Target, the UPF0251 protein Mfer_0793 (possibly one domain of it): MPRPRRFRRVIEKPRVKSFGPCPPWATEEVVKMEIEELEAIRLKDYLGMKQEEAAKVMNVSQPTFHRILTSARSKIAEAIIEGKMIVVSGGKYIIEEKKYVCKKCKSEWPEEIKICPVCGCKGILHRGGGRFGRK
Starting binder, a nanobody numbered straight along the chain from 1: QVQLQESGGGLVQPGGSLRLSCAASGSINRRDPVGWYRQAPGKQREPVAISRYGEPIEYAEPVKGRFTISRDNAQNKVYLQMNSLKPEDTAVYYCWLYDLAYYTDSWGQGTQVTVSS

A model of the two together, with the target as the first chain:
Amino acid sequence: MPRPRRFRRVIEKPRVKSFGPCPPWATEEVVKMEIEELEAIRLKDYLGMKQEEAAKVMNVSQPTFHRILTSARSKIAEAIIEGKMIVVSGGKYIIEEKKYVCKKCKSEWPEEIKICPVCGCKGILHRGGGRFGRK
Amino acid sequence: QVQLQESGGGLVQPGGSLRLSCAASGSINRRDPVGWYRQAPGKQREPVAISRYGEPIEYAEPVKGRFTISRDNAQNKVYLQMNSLKPEDTAVYYCWLYDLAYYTDSWGQGTQVTVSS
């Protein structure tokens, strides 16, 4: 009997971990959103991928992807309608290390590319340059 | 992962035109950068025309005004119209897509364009 060996794959970590009303609104009710839930939103709703293709990116079945996405959408709706803070944390995932970052648009990617593929900027930084390739 | 296949290359006389087509095996995401690169004999692969979401189309200086990139996301195709071709345009032309789902390049196999003098 094969054992499940997979965690859900998240290609992009969130750039910020919380979203919500300004602090003067006093009530700090929180909707906790998992990192893979935000990933599902990125793939399906931001990039416009078909569910089948997005599920493959996350290394999950289509039914699992659908449940994650439905939960994510429900949490975003709750936060917007009820004026709550979204806090992104936790989840069961594997993240690919991003080694390069664009100075202009802050896009990140794992492999050496001399020109930012997203915005065309030539200002590319290597994250932790001395650590890359050590061991 | 999206696979890309170019077509439309061939032999053409100087001053002629060709239209390159690139078919994708899956959806081209609306935000994915797409483009055309070329590699002439003995040279490194270089960008020719790049379309990035929310940016002006970028053309290499030698092809400005002669080449036009377009994309049809509904049909998952990218095109390169090449007019007023010159012998220096002789190269293998590659379709390129940057897959924002994985943050990786996708490349076609290439199609040969030869402009004989």
């Amino acid at each position: 009997m094969p054992r499940p060996r997979r965690f859900r794959r998240v290609i992009e970590k969130p750039r910020v971990k919380s979203f919500g009303p300004c602090p003067p609104w006093a009530t700090e009710e929180v909707v906790k959103m998992e990192i893979e839930e935000l990933e599902a939103i990125r793939l399906k709703d931001y990039l416009g991928m078909k569910q089948e293709e997005a599920a493959k990116v996350m290394n999950v079945s289509q039914p699992t992807f659908h449940r994650i996405l439905t939960s994510a959408r429900s949490k975003i709706a709750e936060a917007i309608i009820e004026g709550k803070m979204i806090v992104v944390s936790g989840g069961k995932y594997i993240i690919e290390e991003k080694k390069y970052v664009c100075k202009k648009c802050k896009s990140e990617w794992p492999e050496e590319i001399k020109i930012c593929p997203v915005c065309g900027c030539k200002g590319i930084l290597h994250r932790g340059g001395g650590r890359f390739g050590r061991k | 992962q999206v696979q890309l296949q170019e077509s439309g290359g061939g032999l053409v006389q100087p001053g002629g035109s060709l239209r390159l087509s690139c078919a994708a095996s899956g959806s081209i995401n609306r935000r994915d950068p797409v483009g055309w690169y070329r590699q002439a004999p003995g040279k490194q692969r270089e960008p020719v025309a790049i379309s990035r979401y929310g940016e002006p189309i970028e053309y290499a200086e030698p092809v400005k005004g002669r080449f036009t990139i377009s994309r049809d996301n509904a049909q998952n195709k990218v095109y390169l119209q090449m007019n007023s071709l010159k012998p220096e345009d002789t190269a293998v032309y590659y379709c390129w897509l940057y897959d924002l789902a994985y943050y990786t390049d996708s490349w076609g196999q290439g199609t040969q364009v030869t402009v004989s003098s």

Every statement about binding here rests on scores computed from modelled structures; nothing has been measured in the lab.

**Round 1: proline in place of Arg30**

Arg30 sits in the first binding loop (CDR1) of the starting design, which is the first running best. Its side chain hydrogen-bonds to the target's backbone at Asp45 and Tyr46. The edit swaps that long, charged side chain for a short, rigid ring.

Computed binding goes down sharply, and Arg30 stays. The model gives no trustworthy placement for Pro30, so there are no new contacts to read. The likely reason is that proline's side chain cannot form the hydrogen bonds arginine was making.

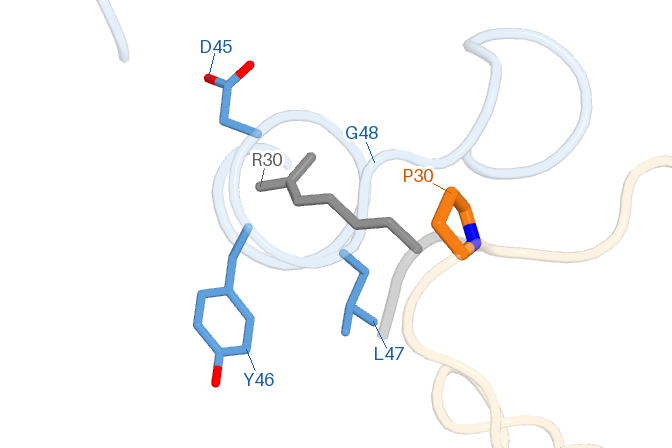
Proline (orange) in place of the binder's Arg30 (gray), with the target's Asp45, Tyr46, Leu47 and Gly48 in blue. Dashes in these pictures mark polar contacts in a single prediction; the discussion ignores those that don't recur across predictions.

**Round 2: arginine in place of Thr104, with proline in place of Asp105**

Both positions are near the end of the third loop (CDR3). Thr104 has no lasting contact with the target, and Asp105 only grazes the target's Ile113. One edit adds a positive charge; the other removes a negative one.

The pair is predicted to improve binding, and both edits carry forward into a new running best. Arg104 now forms salt bridges with the target's Glu96 and Glu111, while Pro105 lightly meets Glu111. Opposite charges attracting is a plausible reason. Losing an acidic residue near those glutamates may also help, and the round cannot separate the two edits.

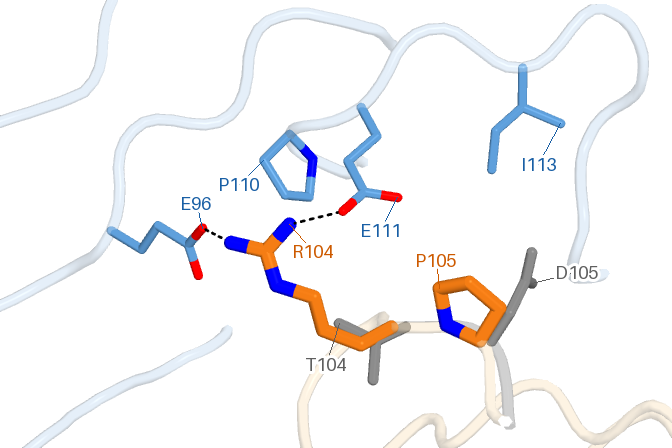
Arginine in place of Thr104 and proline in place of Asp105, near the target's Glu96, Pro110, Glu111 and Ile113.

**Round 3: histidine in place of Arg52**

Arg52, in the second loop (CDR2), lies against the target's Val118, Cys119 and Gly120. Histidine is shorter and carries less positive charge.

The calculation disfavors this edit, so Arg52 remains in the running best. His52 still rests on Cys119 and Gly120 but loses Val118, and the binder's Tyr103 picks up contact with the target's Ile11. The shorter side chain probably covers less of this surface.

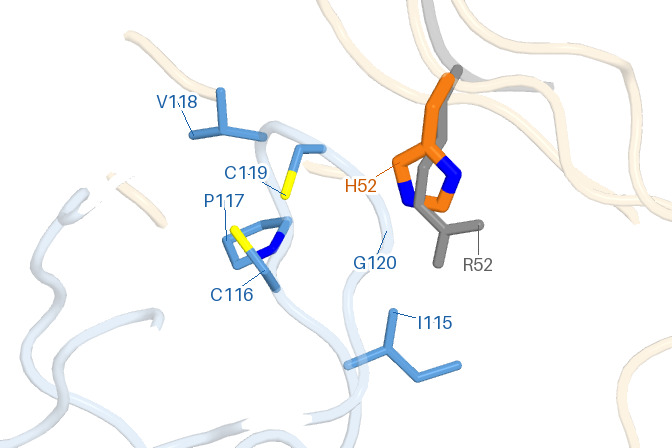
Histidine in place of Arg52, with the target's Ile115 to Gly120 drawn.

**Round 4: arginine in place of Tyr103**

Tyr103, in CDR3, hydrogen-bonds to the target's Glu12 and lies against Glu12 and Trp109. The edit trades an aromatic ring for a flexible positive charge.

Computed binding barely moves, and the edit is not carried forward. Arg103 gains a salt bridge with Glu12 and contact with Ile11, but it also sits near the target's Arg15 and Arg42. Elsewhere, the binder's Arg31 loses its packing against Leu47. The attraction to Glu12 may be offset by repulsion from the two arginines.

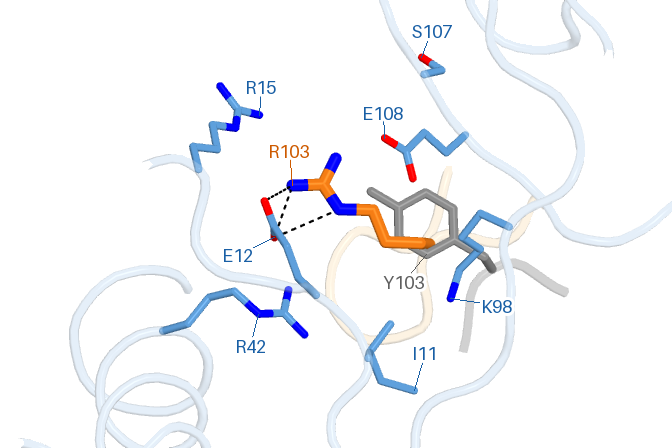
Arginine in place of Tyr103, among the target's Ile11, Glu12, Arg15, Arg42, Lys98, Ser107 and Glu108.

**Round 5: threonine in place of Asn29**

Asn29, in CDR1, makes only slight contact with the target's Leu47 and Met49, two greasy side chains. Threonine is similar in size but swaps the amide for a methyl and a hydroxyl.

The variant is predicted to bind better than the running best and takes its place. Thr29 now rests firmly against Leu47. A methyl group suits a greasy neighbor better than an amide does, which probably accounts for the gain.

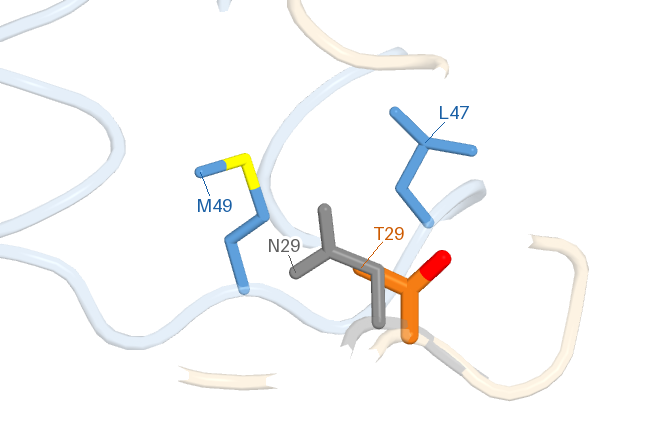
Threonine in place of Asn29, beside the target's Leu47 and Met49.

**Round 6: asparagine in place of Pro33**

Pro33 lies at the end of CDR1 and has only light contact with the target's Pro117 and Val118. Asparagine brings a polar side chain that can hydrogen-bond.

The modelled interaction gets weaker, and Pro33 stays. Asn33 does gain a hydrogen bond to the backbone of Pro117, yet the binder's Arg52 loses its contact with Cys119. The new bond may not repay that loss.

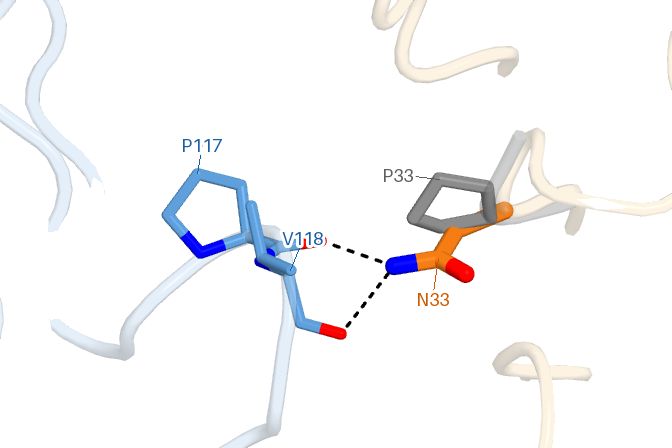
Asparagine in place of Pro33, near the target's Pro117 and Val118.

**Round 7: aspartate in place of Pro33**

The same proline is replaced again, this time by a negatively charged side chain.

This edit, too, is predicted to impair binding and is dropped. Asp33 has no lasting contact with the target, and Arg52 loses its packing on both Cys119 and Gly120. Tyr102 gains contact with Ile11, and Pro105 with Pro117. These gains seem not to make up for what Arg52 gives up.

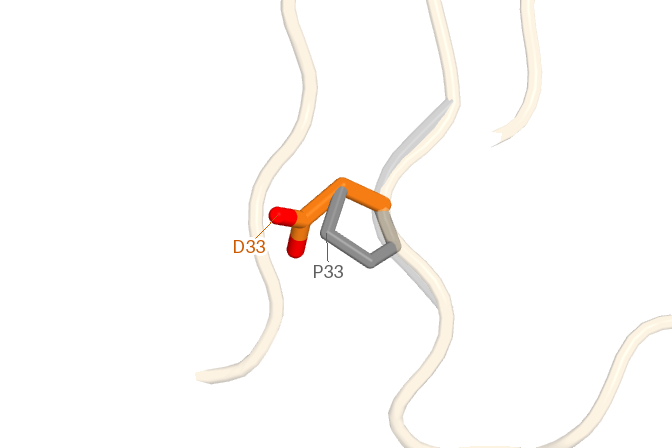
Aspartate in place of Pro33, with the old binder laid onto the new pose and no target residue close enough to be drawn.

**Round 8: isoleucine in place of Pro33**

Isoleucine keeps the position greasy but lacks proline's rigid ring.

Computed binding goes down once more, leaving the running best unchanged. Ile33 only skims Pro117. Arg52 again loses Cys119 and Gly120, while Tyr102 gains Ile11. Since a greasy replacement also fails in the calculation, polarity alone cannot explain the results here; proline's rigidity may matter.

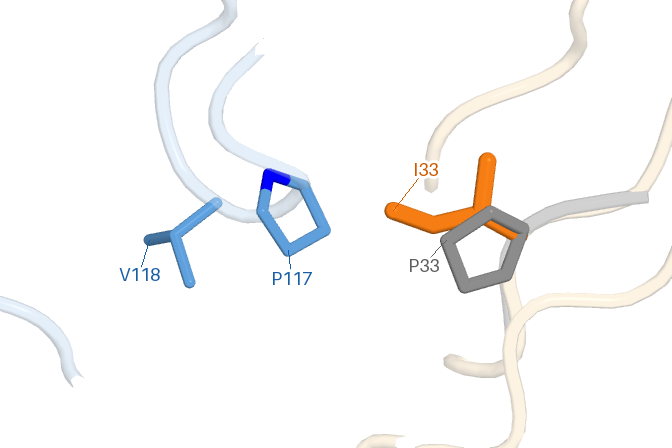
Isoleucine in place of Pro33, near the target's Pro117 and Val118.

**Round 9: leucine in place of Gly26, with asparagine in place of Arg52**

Gly26, in CDR1, lightly meets the target's Glu53. Arg52 is the CDR2 residue resting on Cys119 and Gly120.

Together the edits are disfavored by the calculation, and neither is kept. Leu26 touches Glu53 as slightly as glycine did, and Asn52 retains only a faint contact with Val118. Tyr98 gains a hydrogen bond to the backbone of Glu108 and packing on Val118, and Tyr103 gains Ile11. The shorter, uncharged Asn52 is a likely contributor, though the pair is not separated.

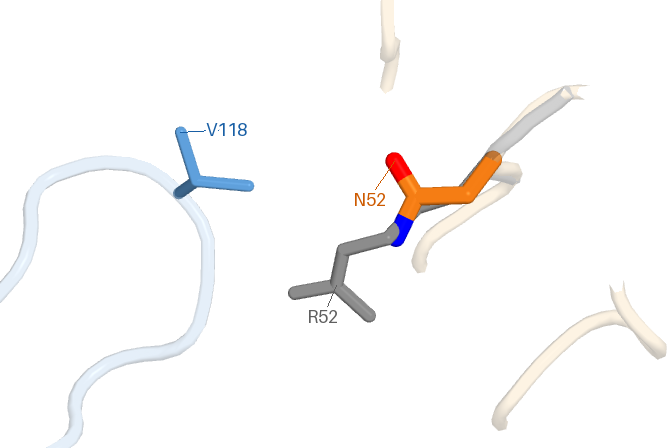
Asparagine in place of Arg52, with the old binder laid onto the new pose and the target's Val118 drawn.

**Round 10: lysine in place of Arg52**

Lysine preserves the positive charge but not arginine's broad, flat end group.

The variant is predicted to bind worse, so Arg52 holds its place. Lys52 drops Cys119 and Gly120 and just reaches Val118, even as Trp96 gains contacts with Pro117 and Val118. Charge alone therefore appears insufficient at this position.

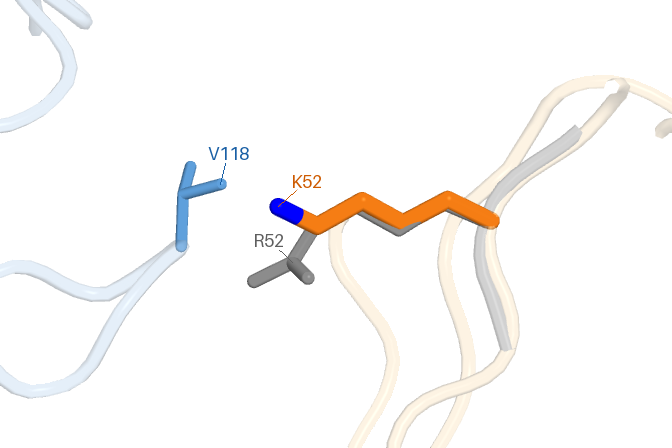
Lysine in place of Arg52, with the old binder laid onto the new pose and the target's Val118 drawn.

**Round 11: methionine in place of Pro33, with valine in place of Tyr103**

Pro33 has its light contact with Pro117 and Val118; Tyr103 has its hydrogen bond to Glu12 and packing on Glu12 and Trp109.

Computed binding falls by a large margin, and both edits are discarded. Met33 makes no lasting contact, and Arg52 loses Cys119 and Gly120. Val103 lies against Ile11, Glu12 and Lys98, but its side chain cannot hydrogen-bond to Glu12. That may contribute, though the two edits' shares are unknown.

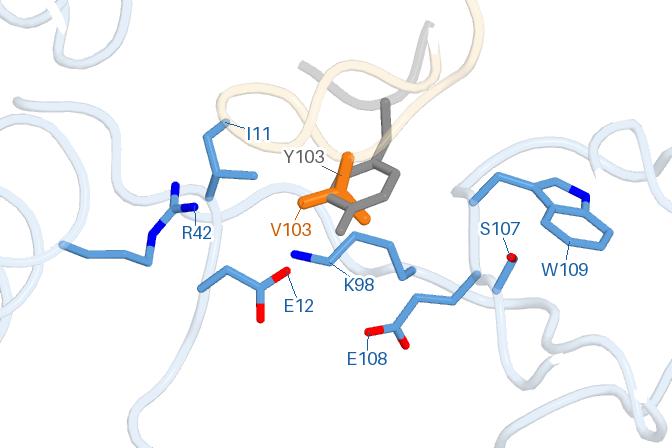
Valine in place of Tyr103, among the target's Ile11, Glu12, Arg42, Lys98, Ser107, Glu108 and Trp109.

**Round 12: leucine in place of Arg52**

Here the arginine resting on Cys119 and Gly120 gives way to a greasy, uncharged side chain.

The calculation strongly disfavors the edit, and the running best stands. Leu52 has no reliable modelled position, so contacts cannot explain the size of the drop. Leucine does lack arginine's charge and reach.

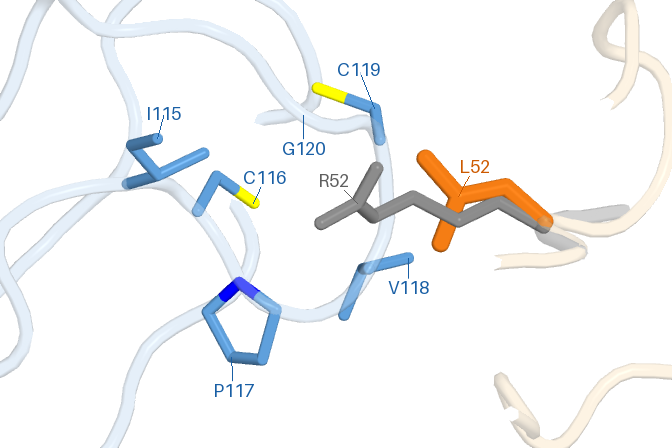
Leucine in place of Arg52, laid onto the earlier design's pose, with the target's Ile115 to Gly120 drawn.

**Round 13: histidine in place of Arg31, with valine in place of Tyr102**

Arg31, in CDR1, hydrogen-bonds to both the backbone and side chain of Tyr46 and packs on Tyr46 and Leu47. Tyr102, in CDR3, rests on the target's Val57.

The modelled interaction weakens, and neither edit carries forward. His31 keeps only packing on Tyr46; Val102 still rests on Val57, and Tyr103 gains Ile11. The lost hydrogen bonds at position 31 are the likelier cause, but no variant isolates them.

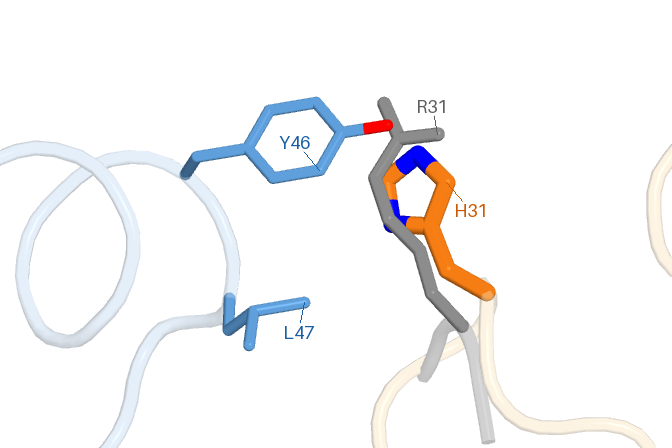
Histidine in place of Arg31, beside the target's Tyr46 and Leu47.

**Round 14: asparagine in place of Ser27, with phenylalanine in place of Pro33**

Ser27, in CDR1, hydrogen-bonds to Glu53 through both its backbone and side chain. Pro33 is again the light neighbor of Pro117 and Val118.

This pair is predicted to impair binding, so both original residues stay. Asn27 packs on Glu53 without those hydrogen bonds. Phe33 gains fuller contact with Pro117 and Val118, and Trp96, Tyr103 and Pro105 gain contacts too, but Arg52 loses Cys119 and Gly120. Lost hydrogen bonds may weigh in, alongside the change at 33.

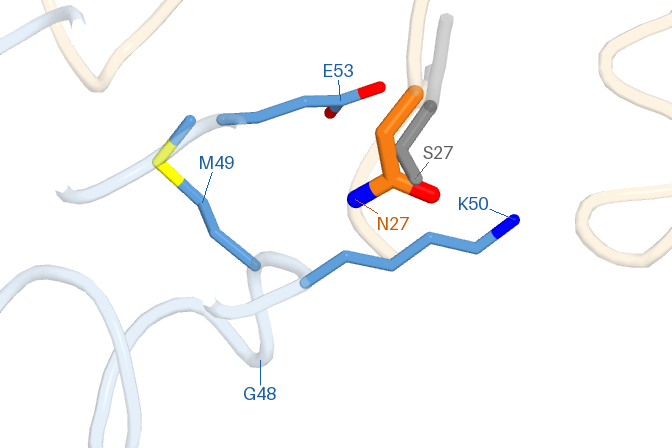
Asparagine in place of Ser27, near the target's Gly48, Met49, Lys50 and Glu53.

**Round 15: glutamine in place of Tyr103**

Glutamine exchanges the aromatic ring, with its contacts to Glu12 and Trp109, for a flexible, uncharged amide.

Computed binding goes up, and the edit is carried forward. Gln103 hydrogen-bonds to Glu12, Lys98 and the backbone of Glu108, and packs on Ile11; Trp96 also gains Pro117. An amide can hydrogen-bond to both acidic and basic neighbors, which plausibly suits this mixed surface.

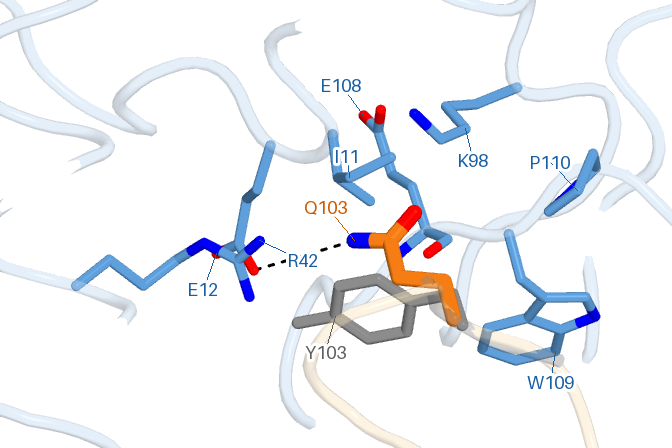
Glutamine in place of Tyr103, among the target's Ile11, Glu12, Arg42, Lys98, Glu108, Trp109 and Pro110.

**The overall best and what this target wants**

The overall best is the round 15 design, with Thr29, Gln103, Arg104 and Pro105. It is predicted to bind far better than the start, though confidence in its modelled interface is only moderate.

Final design: QVQLQESGGGLVQPGGSLRLSCAASGSITRRDPVGWYRQAPGKQREPVAISRYGEPIEYAEPVKGRFTISRDNAQNKVYLQMNSLKPEDTAVYYCWLYDLAYQRPSWGQGTQVTVSS

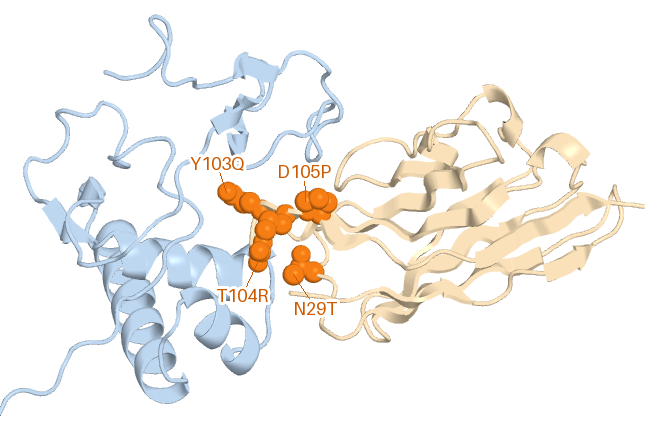
The whole final complex, target pale blue and binder pale orange, with the side chains that differ from the start as orange spheres.

The predictions favor arginine at 52, against Val118, Cys119 and Gly120: histidine, lysine and leucine all score worse alone, as does asparagine alongside another edit. They favor proline at 33, where polar, acidic and greasy replacements all lose and Arg52's contacts shrink each time.

In CDR1, keep a hydrogen-bonding arginine at 30 and avoid proline there. Arg31 and Ser27 look worth keeping, though each was only changed with a partner. A small side chain with a methyl group, threonine, suits 29 beside Leu47.

At 103, an uncharged hydrogen-bonding side chain such as glutamine does best; arginine only matches tyrosine, and valine appears only in a poor pair. Arginine at 104 with proline at 105 is favored as a pair near acidic residues, although Arg104's salt bridges are not among the final model's main contacts. Trp96, Tyr98, Leu100 and Ala101 also line the interface, but no edit tests them.